User: The target is the bacterial putative metal-dependent hydrolase DJ90_1065.

Target sequence: MDYRYPIGKFEFTGKISTAQREQWIREIETLPARMRQAVEGLSEDQLNLPYREGGWTLRQVVHHVADSHINAYTRFKLALTEDNPTIRPYFEDRWAELPDSMADIGVSLALLEALHQRWVILLKALSEADYERTFQHPESGTTTSLAYNLGTYAWHGNHHLAHITSLRTRLVL

Starting nanobody, numbered sequentially along the chain: EVQLVESGGGVVQPGGSLRLSCVASRILSSEYMMAWYRQTPGNQRDWLATIISDGRTFYADSVKGRFTVSRDNAKNTVYLQMNSLRPEDTALYYCRDVYRLYWGQGTLVTVSS

Modelled complex:
């Protein structure tokens, strides 16, 4: 039982097909509704439960998904408008401790809904050549394609959704 | 395998108190999440309270302020202190090891005049 990676880590090798990209876009498109459903009926105390020992609370998980996907959306736009731009990473653990990560989850659920609507409009309009565009991570110098990043964030949404749903299952909620 | 044994149930008048115990036969890890539930006939088990290994506690709204979960690590025991009991608290009470997915056998609490 791996509570940190309930659906495993993101791994992909080889060419990313059109069909694969379409599946990942559908996963991104449905995530806000699936997240809202996963937290439905949870009390304030239940939202403050950690999803595992030493892990974030369910509340922090919801706010983190919003923070993470704002950054991912921005990186898509930078890579589409600049030539291999260097993106700015962020300290997700430190962001999760800021006061707005203790707020009502409704604000981040609403944010995810609006963000993903715009994101999906963009993602569906991109050509194959657009998905080959890249950005660069400053620490490693690693170049990441938008096609690979699409899969990463389809997985990332499902990954954190599973933190919530697996705790609900373990707690019989 | 971990066995969980609840005890401390009984008959009590409204307004009274009981302390339930949940003893684990083995504790093989310092990491745990232990929870209390109750069940009335024909209904699902209701989550009441959780305690995690760092000492934080969490409560259902229906029992917050009346029930307190605690632990004695030396005895491998988790407690549920139930105060200001009401007839609607009558139920079979279970503890659960949330990470290992084990249930105890349950202990009956009856609140009646």
């Amino acid at each position: 039982m791996d509570y940190r990676y309930p659906i495993g880590k993101f791994e992909f090798t080889g060419k990313i097909s059109t069909a694969q990209r379409e599946q990942w876009i559908r996963e991104i498109e449905t995530l806000p509704a699936r997240m809202r459903q996963a937290v439905e009926g949870l009390s304030e105390d239940q939202l403050n439960l950690p999803y595992r020992e030493g892990g974030w609370t369910l509340r922090q998980v919801v706010h983190h998904v919003a923070d993470s996907h704002i950054n991912a959306y921005t990186r898509f736009k930078l890579a589409l408008t600049e030539d291999n731009p260097t993106i700015r990473p962020y300290f997700e653990d430190r962001w999760a401790e800021l006061p707005d990560s203790m707020a009502d989850i409704g604000v981040s659920l609403a944010l995810l809904e609006a963000l993903h609507q715009r994101w999906v409009i963009l993602l569906k309009a991109l050509s194959e050549a657009d998905y080959e565009r890249t950005f660069q991570h400053p620490e490693s110098g690693t170049t990441t394609s938008l096609a690979y990043n699409l899969g990463t964030y389809a997985w990332h949404g499902n990954h954190h959704l599973a933190h919530i749903t697996s705790l609900r299952t373990r707690l019989v909620l | 395998e971990v066995q969980l044994v609840e005890s401390g149930g009984g008959v009590v008048q409204p307004g009274g108190s009981l302390r339930l115990s949940c003893v684990a036969s083995r504790i093989l890890s310092s990491e745990y999440m232990m929870a209390w539930y109750r069940q009335t006939p024909g209904n699902q088990r209701d989550w009441l309270a959780t305690i995690i290994s760092d000492g934080r506690t969490f409560y259902a709204d229906s029992v917050k302020g009346r029930f307190t979960v605690s632990r004695d690590n030396a005895k491998n025991t988790v407690y549920l202190q139930m105060n200001s009991l009401r007839p609607e608290d009558t139920a079979l009470y279970y503890c659960r090891d949330v990470y290992r997915l084990y249930w105890g056998q349950g202990t009956l609490v009856t609140v009646s005049s």

Reply: Every structure and effect on binding described here is computed, not measured.

User: The first round combines E31P, S53I and R96G. The binder's Glu31 rests against target Glu53, its Ser53 hydrogen-bonds to that glutamate, and its Arg96 bonds to the backbone of target Arg170. Will the target be bound less tightly?

Reply: Yes, far less tightly, by prediction. No reliable pose emerges, and the blame cannot be divided among the mutations. The starting design remains the template.

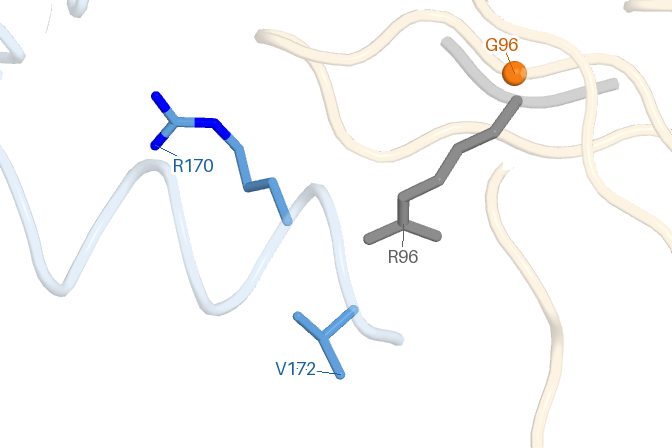
R96G near target Arg170 and Val172, with the old side chain gray, the new one orange and target residues blue. Only one of the repeated predictions is pictured each time, with dashes for its possible hydrogen bonds; the text goes by what most predictions agree on, which may be fewer bonds.

User: The binder's Phe58 lies against target Asn48 and Leu49. Is complex formation favoured or disfavoured by F58W?

Reply: Disfavoured in the model. Trp58 adds a hydrogen bond to the target's Asn48 backbone and reaches Pro50, but binder Ile52 leaves Pro50, and binder Tyr59 loses its backbone bond to target Asp45. The larger ring may displace its neighbours here.

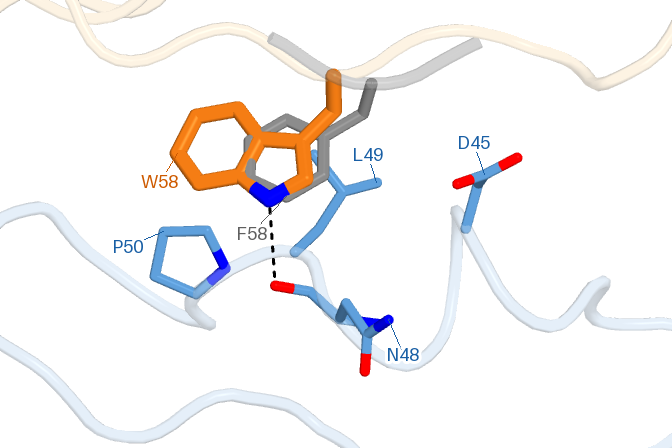
F58W beside target Asp45, Asn48, Leu49 and Pro50.

User: Binder Asp54 sits near the like-charged target Glu53, while Tyr99 in CDR3 contacts target Tyr3, Arg52 and Glu53. Does combining D54H and Y99M with F58W help or hurt?

Reply: It is predicted to hurt greatly. The binder has no dependable placement, so contacts cannot explain why.

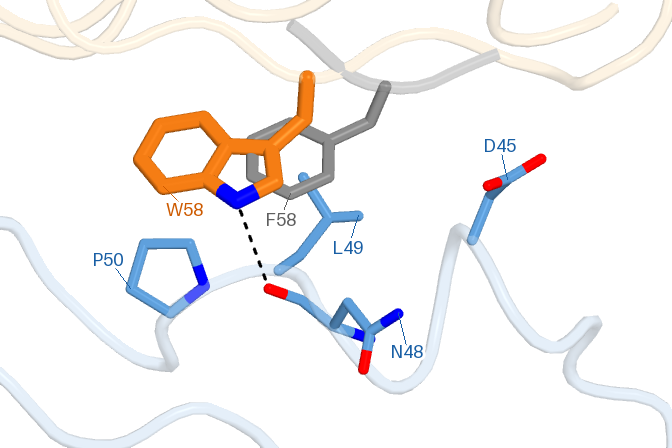
F58W with target Asp45, Asn48, Leu49 and Pro50.

User: What consequence do F58L, Y59A and Y99R have for binding? They replace three binder aromatics that contact, respectively, target Asn48 and Leu49, Asp45, and the patch around Tyr3.

Reply: Predicted binding becomes much weaker, with no settled pose. Removing three rings at once may cost too much packing.

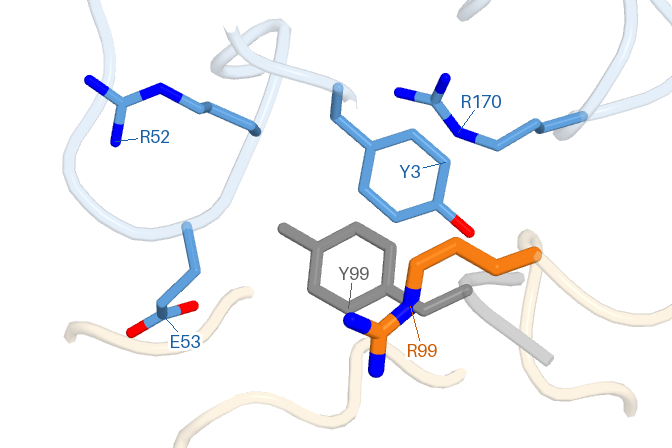
Y99R laid onto the earlier design's pose, near target Tyr3, Arg52, Glu53 and Arg170.

User: Gain, loss or no change from S53Y, at the binder serine that hydrogen-bonds to target Glu53?

Reply: A large predicted loss, and the pose becomes uncertain. Tyrosine also has a hydroxyl, but probably holds it too far out to make the same bond.

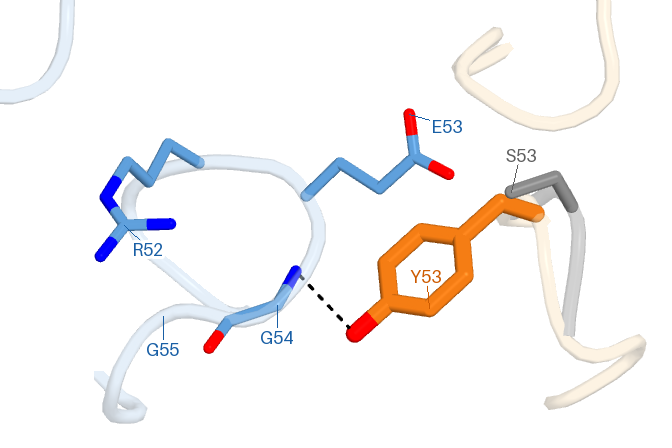
S53Y beside target Arg52, Glu53, Gly54 and Gly55.

User: Will the target be bound less tightly after R96V, which removes the arginine bonded to the target's Arg170 backbone?

Reply: Yes, the prediction is for far looser binding, with no trustworthy pose. Valine's short side chain cannot donate a hydrogen bond, which is the likely problem.

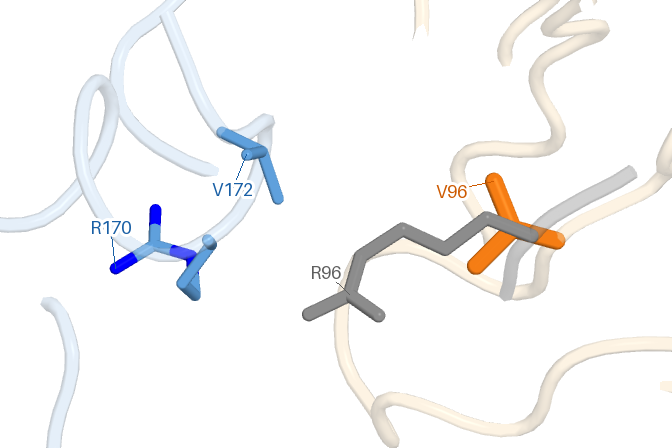
R96V near target Arg170 and Val172.

User: Ile52 in CDR2 touches target Pro50. Is complex formation favoured or disfavoured by I52V?

Reply: Favoured in the prediction, so this becomes the template. Val52 still touches Pro50, and binder Ser53 gains a backbone hydrogen bond to target Glu53. Shedding a carbon may let the loop settle closer.

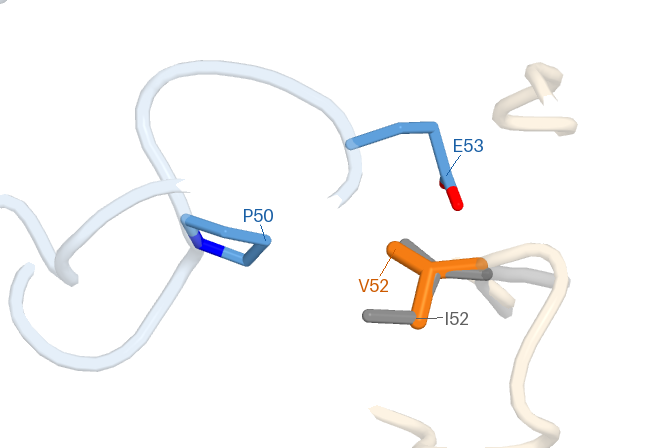
I52V beside target Pro50 and Glu53.

User: In this template, Phe58 contacts target Asp45, Asn48, Leu49 and Pro50. Does F58W help or hurt now?

Reply: It hurts predicted binding badly. Trp58 again bonds to the Asn48 backbone, and CDR2 gains contacts with target Glu53. However, binder Val52 leaves Pro50, and binder Tyr59 loses its bond to Asp45, which now lies near the like-charged binder Asp61. That rearrangement may outweigh the gains.

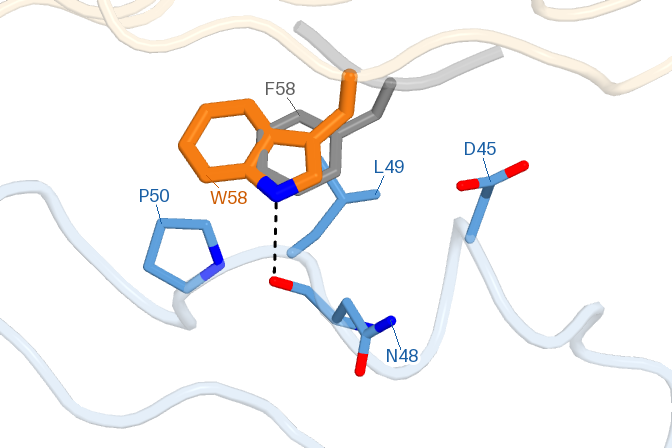
F58W against target Asp45, Asn48, Leu49 and Pro50.

User: Binder Ala35 only grazes target Leu171. What does A35L do to binding?

Reply: Binding is expected to become much weaker. No clear pose results, though leucine may simply lack room here.

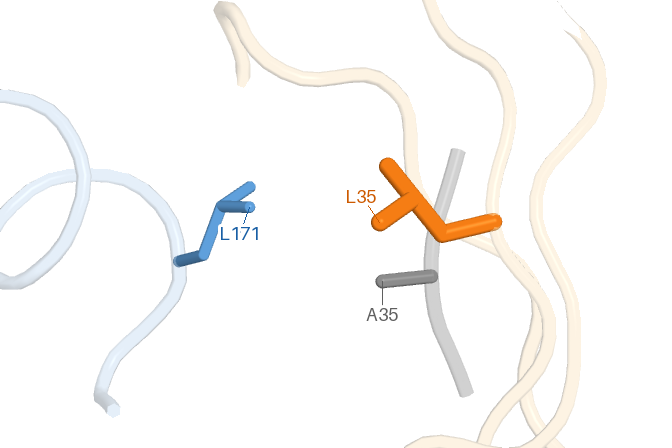
A35L near target Leu171.

User: In CDR1, Ser29 makes no lasting contact, Tyr32 brushes target Glu53, and Met33 lies against target Pro50 and Leu167. Gain, loss or no change from S29F, Y32F and M33W?

Reply: A large computed loss. With the placement uncertain and three mutations made together, none can be singled out.

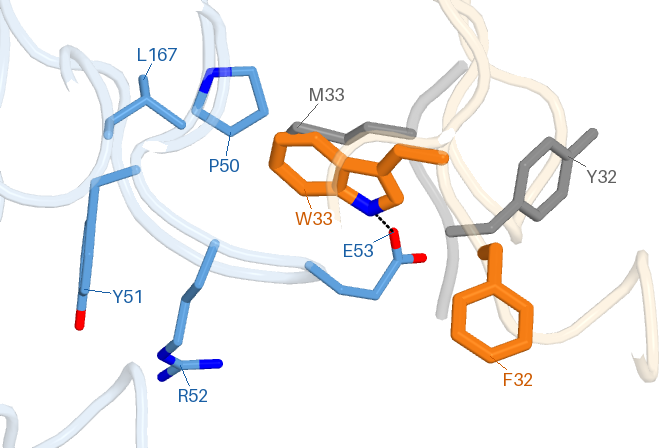
M33W and Y32F near target Pro50, Arg52, Glu53 and Leu167.

User: Will the target be bound less tightly after Y32E alone, given that tyrosine's light contact with target Glu53?

Reply: No, about equally tightly in the model, and the template stays. Glu32 also just skims Glu53, while binder Glu31 stops packing against it. Neither the ring nor that packing seems essential.

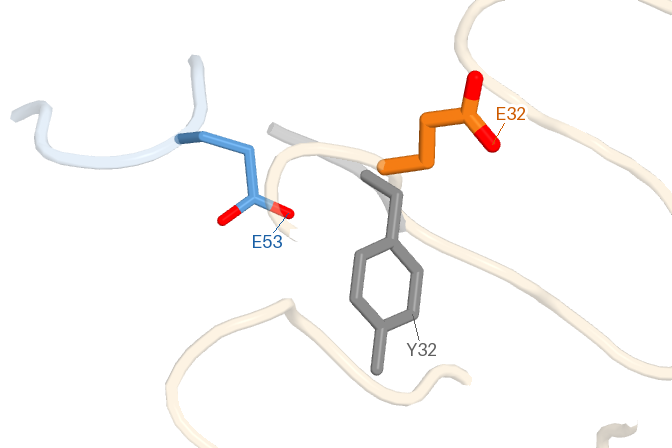
Y32E beside target Glu53.

User: Binder Ser30 grazes target Glu53, binder Glu31 rests against it, and binder Thr57 grazes target Asp45. Is complex formation favoured or disfavoured by S30D, E31D and T57L?

Reply: Strongly disfavoured, by prediction. Asp31 keeps its contact, but Asp30 and Leu57 make no steady ones. Binder Met33 loses target Leu167, and binder Ser53 loses its backbone bond to Glu53. Extra negative charge near that glutamate could contribute.

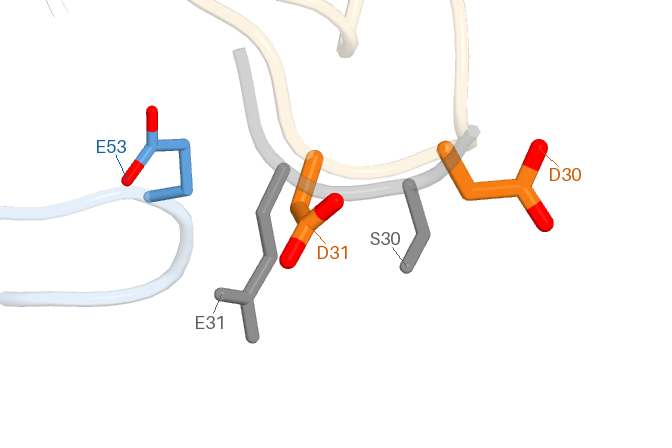
E31D and S30D near target Glu53.

User: Does R96Y, replacing the binder's hydrogen-bond donor to the target's Arg170 backbone, help or hurt?

Reply: It hurts severely in the model, leaving no reliable pose. Since valine also fails, the position probably needs arginine's reach and charged hydrogen-bonding tip.

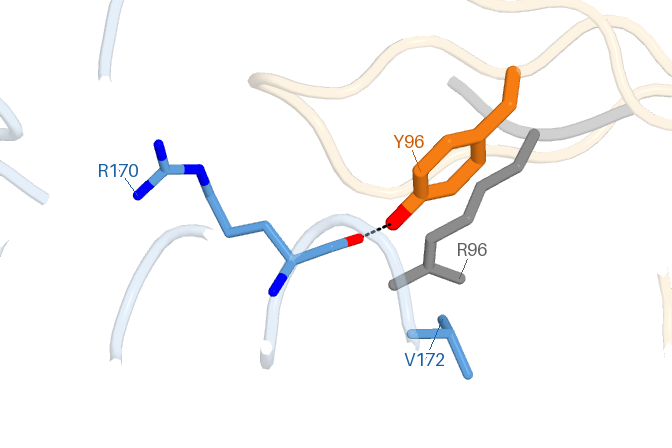
R96Y near target Arg170 and Val172.

User: The next round combines M33W, F58W and Y99V. Binder Met33 touches target Pro50 and Leu167, binder Phe58 covers target Asp45 and Asn48 to Pro50, and binder Tyr99 meets target Tyr3 through packing and a backbone bond. What is the consequence for binding?

Reply: Predicted binding becomes stronger, and all three enter the template. Trp33 spans target Pro50, Arg52, Leu167 and Leu171. Trp58 bonds to the Asn48 backbone and covers Leu49 and Pro50, while Val99 hardly reaches Tyr3. Binder Val52 moves from Pro50 to target Glu53, binder Asp54 gains a backbone bond there, and binder Trp47 takes over from Thr50 on target Leu49.

Trp33's broad ring may compensate for the shift that makes F58W costly alone, but no mutation is isolated here.

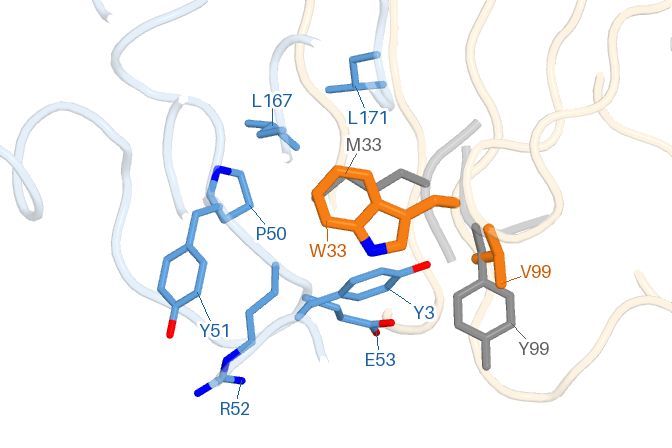
M33W and Y99V with target Tyr3, Pro50, Arg52, Leu167 and Leu171.

User: Gain, loss or no change from E31D, W33M and W58H? Binder Glu31 now grazes target Tyr3, and the tryptophans make the contacts just described.

Reply: A predicted loss. Met33 holds only Pro50 on the target, although His58 keeps the bond to target Asn48 and Asp31 meets target Glu53. Binder Asp54 also loses its backbone bond. This fits a useful role for the tryptophans without separating their contributions.

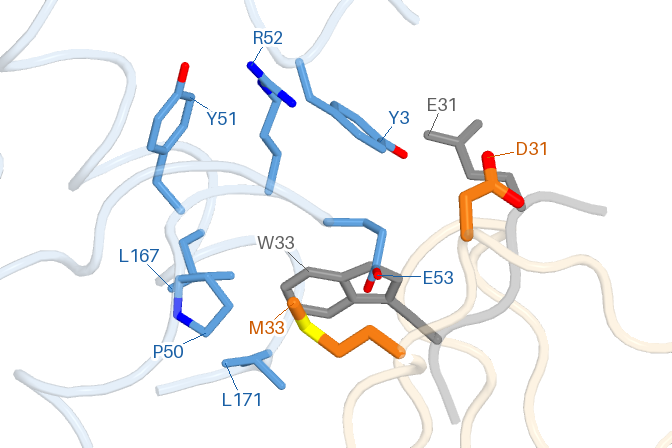
W33M and E31D with target Tyr3, Pro50, Glu53, Leu167 and Leu171.

User: Binder Tyr32 brushes target Glu53, binder Thr50 skims target Leu49 and Leu171, and binder Ser53 bonds to Glu53 through both backbone and side chain. Will the target be bound less tightly after Y32N, T50D and S53G?

Reply: Yes, much less tightly according to the prediction, which finds no convincing pose. Placing a charge beside leucines and removing the serine hydroxyl are both plausible causes.

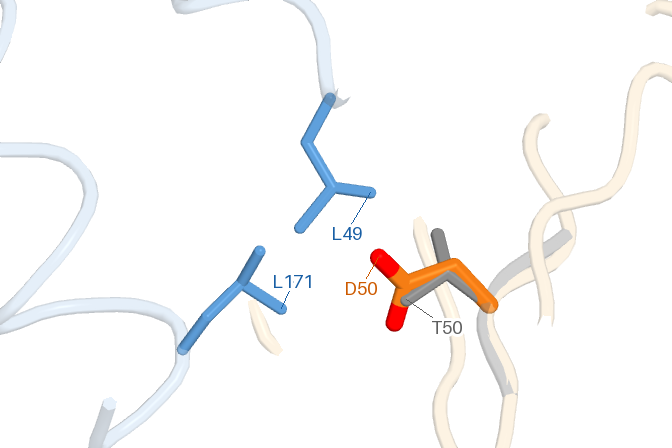
T50D laid onto the earlier design's pose, near target Leu49 and Leu171.

User: Binder Arg56 makes marginal contact with target Gly54. Is complex formation favoured or disfavoured by R56K?

Reply: Favoured in the model, and the template takes it up. Lys56 has no persistent target contact, while binder Trp47 gains one with target Leu171. The contacts do not clearly explain the improvement.

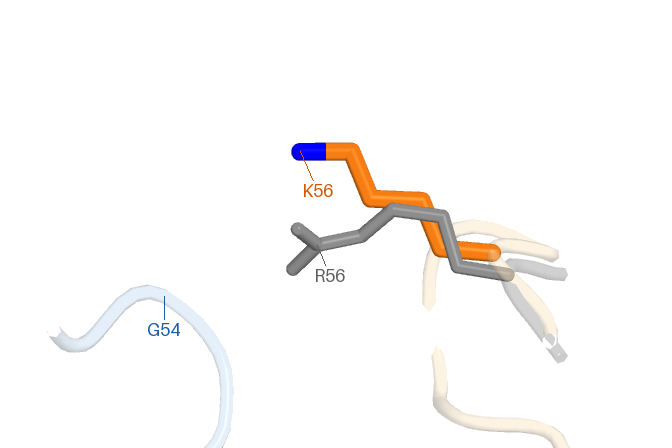
R56K near target Gly54.

User: Which design comes out best, and what does this target want from a binder?

Reply: The best carries M33W, I52V, R56K, F58W and Y99V. It is predicted to bind far better than the start, with a confidently modelled interface.

Its sequence: EVQLVESGGGVVQPGGSLRLSCVASRILSSEYWMAWYRQTPGNQRDWLATIVSDGKTWYADSVKGRFTVSRDNAKNTVYLQMNSLRPEDTALYYCRDVVRLYWGQGTLVTVSS

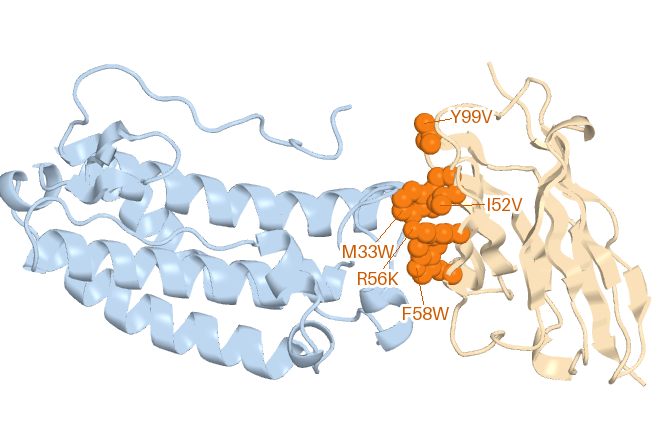
The whole final complex, with the target pale blue, the binder pale orange and side chains that differ from the start as orange spheres.

The predictions favour broad nonpolar coverage of target Leu49, Pro50, Leu167 and Leu171. Binder Trp33 and Trp58 supply it together, alongside Val99, although each tryptophan also appears in poorer designs without the other. Framework residues Tyr37, Trp47 and Trp103, with Val98 and Leu101 in CDR3, hold the target's C-terminal end, though no round tests them.

The preferred polar anchors are binder Arg96, reaching the target's Arg170 backbone, and the small Ser53, bonding to target Glu53. Nearby in CDR2, valine is favoured over isoleucine at 52 and lysine over arginine at 56.

The predictions argue against replacing binder Arg96, adding bulk at 35 or 53, and introducing Trp58 alone. More tentatively, since the evidence comes from combined mutations, they discourage new acidic side chains at binder positions 30 and 50.